The target is a bacterial YbjN domain-containing protein.

Target sequence: MSVARDPTSLARIQGDVQPVTDDSLKATLDGMGYEPKKLSKGFLISIKRDSWTYYIQLVLSSDSSKLGFNSNLGAVESPEAVTAEQWKKLLVSNEDIDPSFFYFDESHKKLYLHRSLDNRSLSASFLRQQIDNFCANIKSTGDLWKFTK

Starting nanobody, numbered sequentially along the chain: QVQLQESGGGLVQAGGSLRLSCAASGNSFSDYIFGWYRQAPGKERELVASINFSGGTDYADSVKGRFTISRDNAKNTVYLQMNSLKPEDTAVYYCAAALAWTYRDGDDLFARRGYWGQGTQVTVSS

Backbone model:
């Protein structure tokens, strides 16, 4: 039973799910109706839903092993003016929004919500679900980061 | 990082038209949302029109149907076409840019630290 195994054939046998590339990510987002816009890194989509406008950057890691979601939640010009209680509430909320988490970009003084997915077996339906859940996490935490500008 | 320079202001008769331009320097023009604000003497600065990176626009009620915001990503320029001008449109007009970020309806799109031009005077004589 010596079957010539074409790498392309094996990928098709595994359910036609491939690691995304920038091109296939764009095509998938286009097919979902998101109209992705190319940035210097990755793509930006916007979603108007439930009295919010969500901006989500989708970026492959440098080795393409991860697909990251970033949403800019605004600037924190004076981080020291934000109280310990305000920072603690963001950390506590991570229990409720996993696998999303807040991070602070100290160099640019901006707060982000982030999520990272393995770039493996990313179907269109799974990606849509991840995007929807990410938006839900932003909405549900909105009162916690009102101190951003 | 972006720098903005407005042009196209001036004196115009009521009922006339002007087109304001906002030239943006720097990379990544397409990553920004843009707005036009105006400030009349003794009044607070107000958002007149905005345009996001996907082309969606919004207008103050006082200018709907008369003003049109547009962007030309190839020329790194934002425009405000102002038609049927009235004396109450007299103000300094400012171009503003901000990186796209997530917000609730009713948030001031540029109150979060946007980039601003120097402004251009528009005077509408009756």
């Amino acid at each position: 039973m010596s079957v010539a195994r074409d790498p392309t054939s094996l990928a098709r046998i595994q359910g036609d799910v491939q690691p995304v590339t920038d091109d296939s990510l764009k095509a998938t987002l286009d097919g979902m109706g998101y109209e992705p816009k190319k940035l210097s890194k990755g793509f930006l989509i916007s979603i108007k839903r439930d009295s919010w406008t969500y901006y989500i950057q989708l970026v492959l890691s440098s080795d393409s092993s991860k697909l990251g979601f970033n949403s800019n939640l605004g600037a924190v010009e004076s981080p020291e003016a934000v109280t310990a209680e305000q920072w603690k509430k963001l950390l506590v909320s991570n229990e409720d929004i996993d696998p999303s988490f807040f991070y602070f970009d100290e160099s640019h003084k901006k707060l982000y919500l982030h999520r990272s997915l393995d770039n493996r077996s990313l179907s269109a339906s799974f990606l849509r679900q991840q995007i929807d859940n990410f938006c839900a996490n932003i909405k549900s935490t909105g009162d916690l980061w009102k101190f951003t500008k | 990082q972006v720098q903005l320079q407005e042009s196209g202001g001036g004196l115009v008769q009521a009922g006339g038209s002007l087109r304001l331009s906002c030239a943006a320097s720097g990379n990544s023009f397409s990553d920004y949302i843009f707005g036009w604000y105006r400030q009349a003497p003794g009044k607070e600065r107000e958002l007149v029109a905005s345009i996001n990176f996907s082309g969606g626009t919004d207008y103050a009620d006082s200018v709907k149907g008369r003003f049109t915001i547009s962007r030309d990503n190839a020329k790194n320029t934002v425009y405000l076409q102002m038609n049927s001008l009235k004396p109450e449109d007299t103000a300094v007009y400012y171009c503003a840019a901000a990186l796209a970020w997530t917000y609730r309806d009713g948030d001031d799109l540029f109150a979060r630290r946007g980039y601003w031009g120097q402004g251009t005077q528009v005077t509408v004589s009756s």

All structures here are computed rather than measured, so every effect on binding is a prediction.

## Mutant 1: S30R, N52D, S54M, Y103L

Together, S30R, N52D, S54M and Y103L leave predicted affinity about the same. The starting nanobody has no reliably modeled binding position, so there are no old contacts to compare. In the mutant, CDR1 Arg30 grazes target Leu39 and Ser40, while CDR2 Asp52 brushes target Lys37 and Met54 rests against it. CDR3 Leu103 forms a main-chain hydrogen bond with target Thr53. These contacts bring no clear benefit, and the starting design remains the parent sequence.

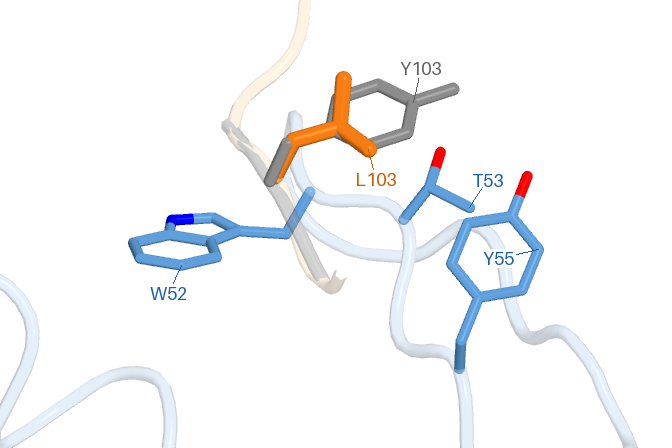
Y103L beside target Trp52, Thr53 and Tyr55, with the old side chain in gray, the new one in orange and target residues in blue. Here and below, any dashes link polar atoms that lie close in one sampled model; the discussion ignores those that don't recur across predictions.

## Mutant 2: D105Y

D105Y underperforms the parent sequence in silico. It replaces a small acidic residue in CDR3 with a large aromatic one. Neither version docks reliably, so contacts cannot explain the decline.

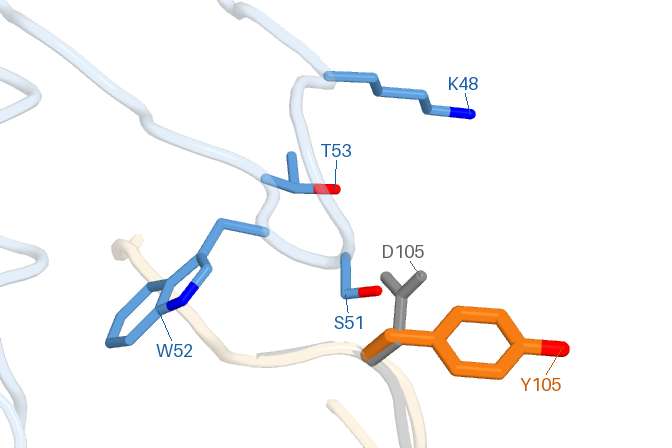
D105Y with target Lys48, Ser51, Trp52 and Thr53.

## Mutant 3: F53S

With F53S, predicted affinity is lower. Serine strips an aromatic ring from CDR2, and the placement of the nanobody stays uncertain. Losing nonpolar surface may matter, but no dependable contacts support that reading.

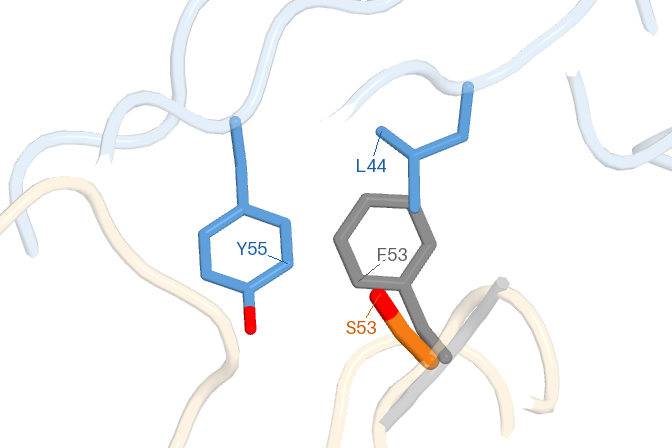
F53S near target Leu44 and Tyr55, with the old binder laid onto the new pose.

## Mutant 4: F53Y, G56K, A100G, D107E

The combination of F53Y, G56K, A100G and D107E also underperforms in silico. CDR2 gains a hydroxyl and a positive charge, while CDR3 gains backbone freedom and a longer acidic side chain. No clear binding mode emerges, and the loss cannot be assigned to any one mutation.

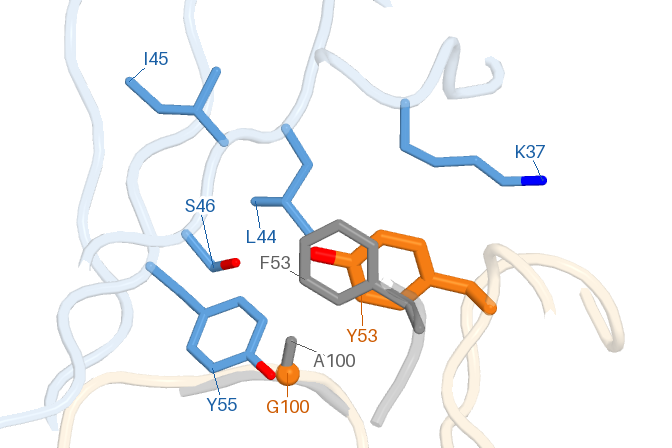
F53Y and A100G with target Lys37, Leu44, Ile45, Ser46 and Tyr55.

## Mutant 5: D31H, Y103L, D105Q, R112Y

Predicted affinity is lower for D31H, Y103L, D105Q and R112Y together. The set removes charges from CDR1 and CDR3 and trades the ring at binder position 103 for an aliphatic group. The complex is again too uncertain to interpret, and the parent sequence is unchanged.

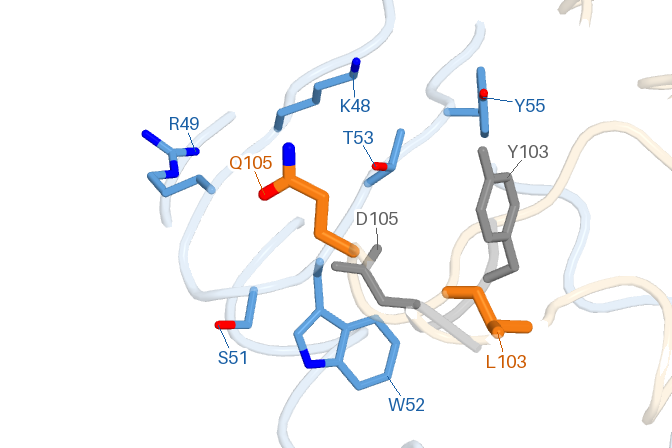
D105Q and Y103L near target Lys48, Ser51, Trp52, Thr53 and Tyr55.

## Mutant 6: A100P

A100P outperforms the parent sequence in silico. The nanobody now adopts a well-defined position, with CDR3 Pro100 lying against target Leu44 and Tyr55. Proline offers a nonpolar ring to these strand residues and restricts the backbone, which may hold CDR3 in a shape that fits the target. This mutant becomes the parent sequence.

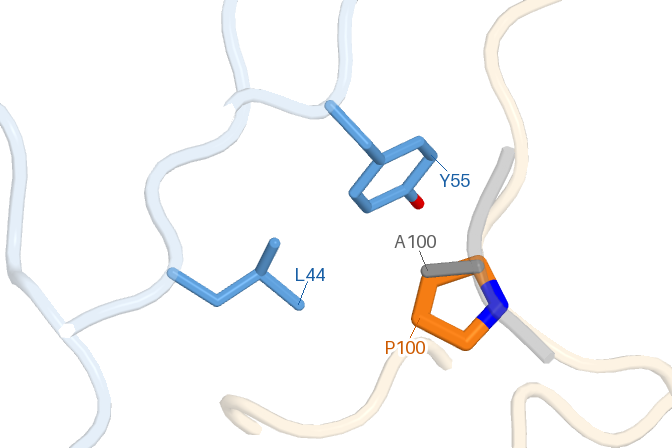
A100P beside target Leu44 and Tyr55.

## Mutant 7: D105P

A second CDR3 proline, D105P, gives lower predicted affinity. Binder Asp105 makes a main-chain hydrogen bond with target Ser51 and another hydrogen bond to target Thr53. Pro105 still lies against target Ser51 and Trp52 but makes neither bond, plausibly because it lacks both a backbone NH and a polar side chain.

Elsewhere, binder Arg104 loses its salt bridge to target Asp143, Ser30 its hydrogen bond to target Lys37, and Trp101 its contact with target Lys110. New packing of binder Arg104 and Arg112 against target Trp145 and Lys149, respectively, apparently does not compensate.

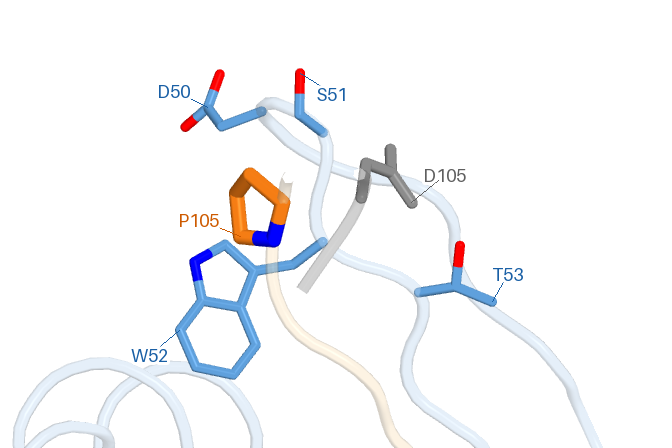
D105P with target Asp50, Ser51, Trp52 and Thr53.

## Mutant 8: D31T, L99E, T102P, R104G

Predicted affinity is higher when D31T, L99E, T102P and R104G are combined. In CDR3, Leu99 has no persistent partner, whereas Glu99 hydrogen-bonds to target Asn72 and forms a salt bridge with target Lys110. Pro102 gives up the hydrogen bonds that Thr102 makes to target Tyr55, Ser71 and Asn72. It keeps the packing against target Trp52, Tyr54 and Leu73 and extends it to the helical residues Ile138 and Trp145, a hydrophobic setting well suited to proline.

Binder Gly104 only skims target Ser51 and Trp52. Removing the arginine costs the salt bridge to target Asp143 but also takes a positive charge away from target Lys146. In CDR1, Thr31 gives up the salt bridge of Asp31 to target Lys37 and just reaches target Leu39.

Better hydrophobic fit and the new charge pair may outweigh the lost polar contacts, although no mutation is tested alone. All four pass into the parent sequence.

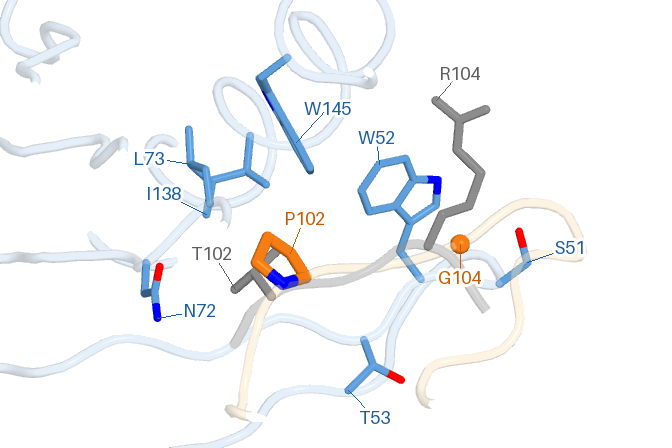
T102P and R104G among target Ser51, Trp52, Thr53, Asn72, Leu73, Ile138 and Trp145.

## Mutant 9: Y103W

Y103W performs on a par with the parent sequence in silico. Either aromatic residue sits against target Thr53 and pairs with its backbone, a bond also made by Leu103 in mutant 1. Nearby, binder Trp101 exchanges target Gly74 and Lys149 for Trp145. Because the main-chain bond does not depend on a particular ring, the larger side chain may have little to add. Tyr103 is retained.

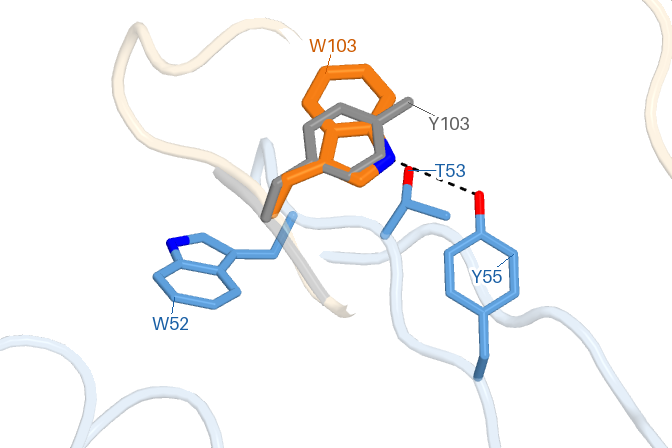
Y103W next to target Trp52, Thr53 and Tyr55.

## Mutant 10: F53L

On its own, F53L lowers predicted affinity. CDR2 Phe53 spreads across target Lys37, Leu44, Ile45, Ser46 and Tyr55, whereas Leu53 reaches only Lys37 and Leu44. Hydrophobicity alone therefore seems insufficient, and this strand surface probably needs the breadth of a flat ring.

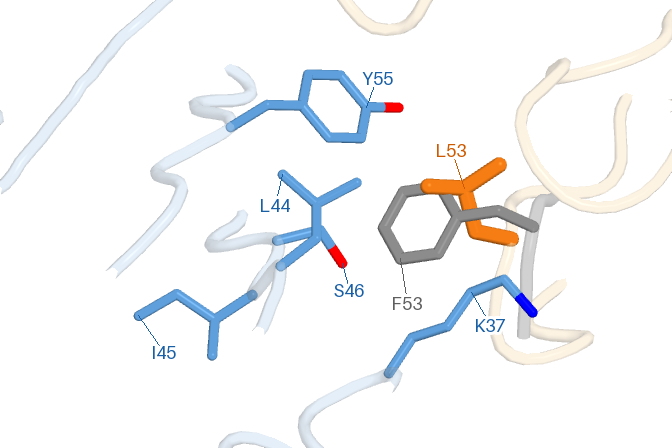
F53L against target Lys37, Leu44, Ile45, Ser46 and Tyr55.

## Mutant 11: F53L, G104N, L109F, R112K

F53L accompanied by G104N, L109F and R112K likewise underperforms in silico. Binder Leu53 now meets only target Leu44. In CDR3, Asn104 adds a hydrogen bond to the backbone of target Ser51 and packs against Trp52, while position 109 stays off the interface. Lys112 loses the light contact that Arg112 has with target Lys146 and Thr148.

Binder Arg113 gains a hydrogen bond to the backbone of target Lys149, and binder Pro102 parts from target Trp145. Given mutant 10, the missing phenyl ring at position 53 is a likely contributor to the decline.

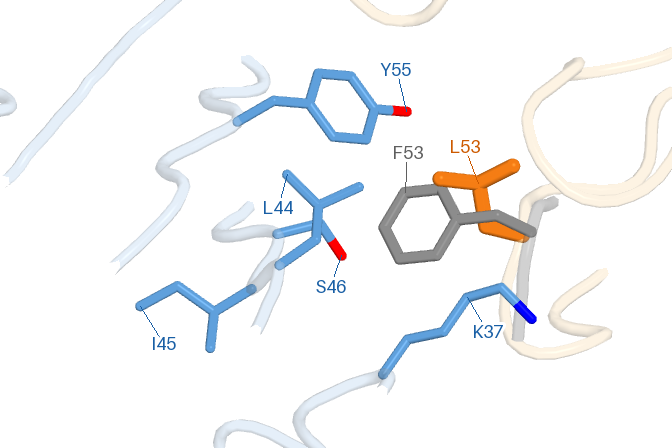
F53L in this mutant, with target Lys37, Leu44, Ile45, Ser46 and Tyr55.

## Mutant 12: S30H, F53M, W101F, R112D

The mutant carrying S30H, F53M, W101F and R112D has lower predicted affinity. Binder Met53 keeps target Leu44 and Tyr55 but releases Lys37, Ile45 and Ser46. Binder Trp101 packs against target Gly74 and Lys149, whereas Phe101 makes only glancing contacts there and nearby. His30 and Asp112 merely brush target Lys38 and Lys149, respectively, and binder Pro102 loses target Tyr54. Looser packing in both CDR2 and CDR3 could explain the result, but the individual effects are unresolved.

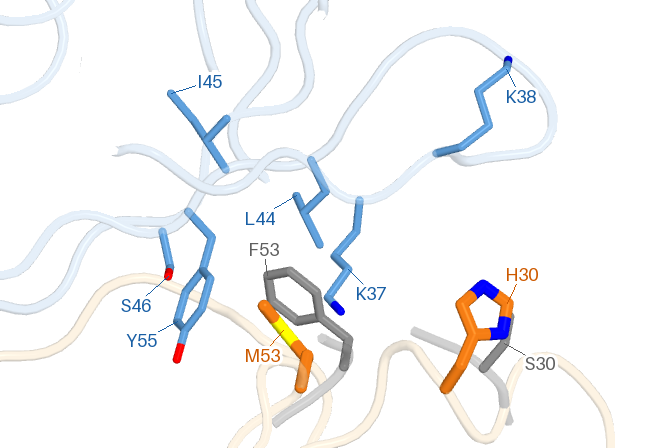
F53M and S30H near target Lys37, Lys38, Leu44, Ile45, Ser46 and Tyr55.

## Mutant 13: W101I

W101I raises predicted affinity. Where tryptophan touches target Gly74 and Lys149, binder Ile101 settles along the strand formed by target Asn72, Leu73 and Gly74. Binder Arg113 switches its hydrogen bond from the backbone of target Leu73 to that of Lys149, and binder Pro102 loses contact with target Trp145. The compact, branched side chain appears to fit this strand better than a bulky ring does. Ile101 joins the parent sequence.

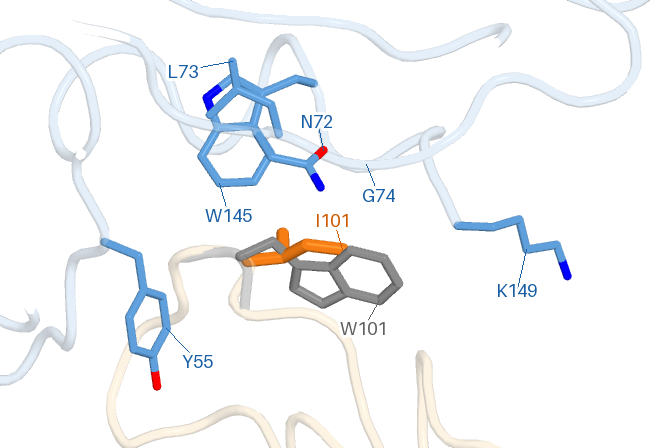
W101I among target Tyr55, Asn72, Leu73, Gly74, Trp145 and Lys149.

## Mutant 14: S30K, P102A, G104L, R113K

Predicted affinity is much lower with S30K, P102A, G104L and R113K. Binder Ala102 still touches target Trp52 and Tyr54 but, unlike proline, falls short of Leu73 and Ile138. Leu104 adds packing against target Ser51 and Trp52, and Lys30, like serine, only grazes target Lys37. Lys113 stays in contact with target Thr148 and Lys149, though its bond to the target backbone shifts from Lys149 to Thr148.

Binder Ser54 also loses a hydrogen bond to the backbone of target Glu35, while Asp105 gains one to target Thr53. An underfilled hydrophobic site at position 102 is a plausible cause, as is a change in loop shape on replacing both a proline and a glycine. Neither is isolated.

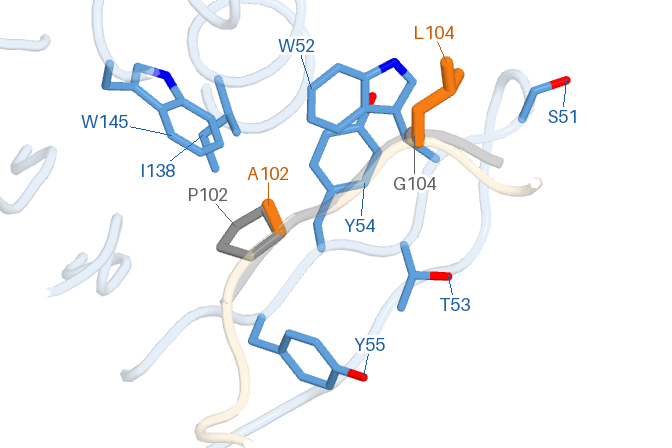
P102A and G104L with target Ser51, Trp52, Thr53, Tyr54, Tyr55, Ile138 and Trp145.

## Mutant 15: R113Y

R113Y underperforms in silico. CDR3 Arg113 hydrogen-bonds to target Thr148 and to the backbone of Lys149, and also lies along that lysine. Tyr113 holds no lasting contact, and binder Ile101 loses target Asn72. The target's C-terminal tail seems to favor a long, flexible hydrogen-bond donor over a rigid ring.

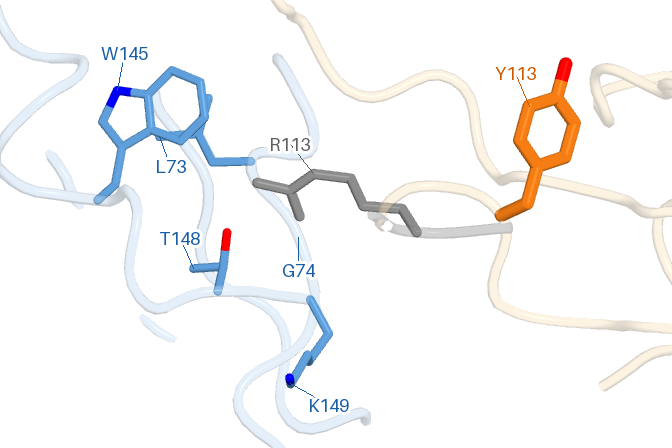
R113Y near target Leu73, Gly74, Trp145, Thr148 and Lys149.

## Mutant 16: I33K

With I33K, predicted affinity is far lower. CDR1 Ile33 rests against target Tyr55, and with lysine in its place the nanobody no longer docks reliably. Binder Phe53 and Pro100 contact the same tyrosine, so a charge here probably disrupts a shared nonpolar cluster.

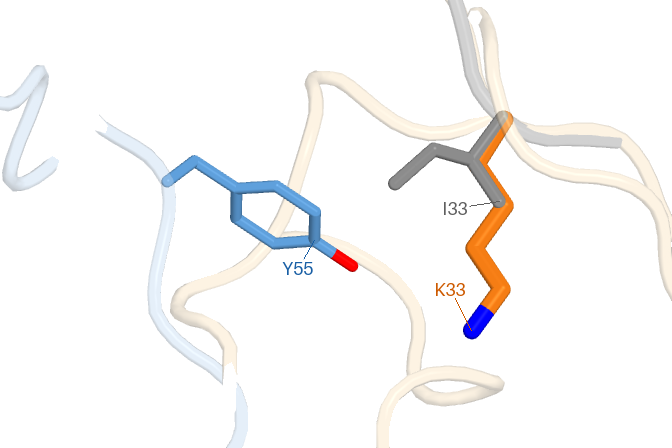
I33K beside target Tyr55, with the mutant laid onto the earlier design's pose.

## Final design and target preferences

The best design overall is mutant 13, which carries D31T, L99E, A100P, W101I, T102P and R104G. It far outperforms the starting nanobody in silico, and its interface is modeled with confidence.

Final sequence: QVQLQESGGGLVQAGGSLRLSCAASGNSFSTYIFGWYRQAPGKERELVASINFSGGTDYADSVKGRFTISRDNAKNTVYLQMNSLKPEDTAVYYCAAAEPIPYGDGDDLFARRGYWGQGTQVTVSS

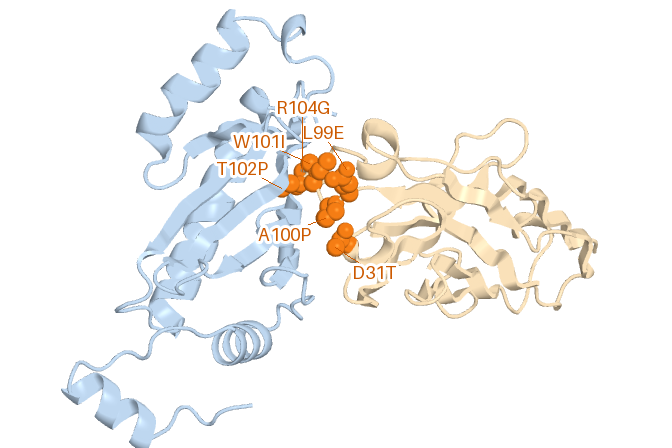
The whole final complex, with the target in pale blue, the binder in pale orange and side chains that differ from the start as orange spheres.

The predictions favor nonpolar coverage of the target's strands. Around target Tyr55 and Leu44, that means isoleucine at binder position 33, a broad phenyl ring at 53 and proline at 100. Branched Ile101 suits target Asn72 through Gly74, and Pro102 fits among target Trp52, Tyr54, Leu73 and Ile138.

Polar contacts border this core. Binder Glu99 engages target Asn72 and Lys110, and Ser54 bonds to the backbone of target Glu35. The main chain at binder positions 103 and 105 pairs with target Thr53 and Ser51, with either tyrosine or tryptophan tolerated at 103. Binder Arg112 and Arg113 donate hydrogen bonds to the target's tail from Lys146 to Lys149. Support for Thr31, Glu99, Pro102 and Gly104 comes only from combined mutations.

The predictions argue against lysine at binder position 33, smaller or aliphatic replacements for Phe53, a return to tryptophan at 101, and tyrosine at 113. They also disfavor proline at 105, where the backbone needs to stay available for hydrogen bonding.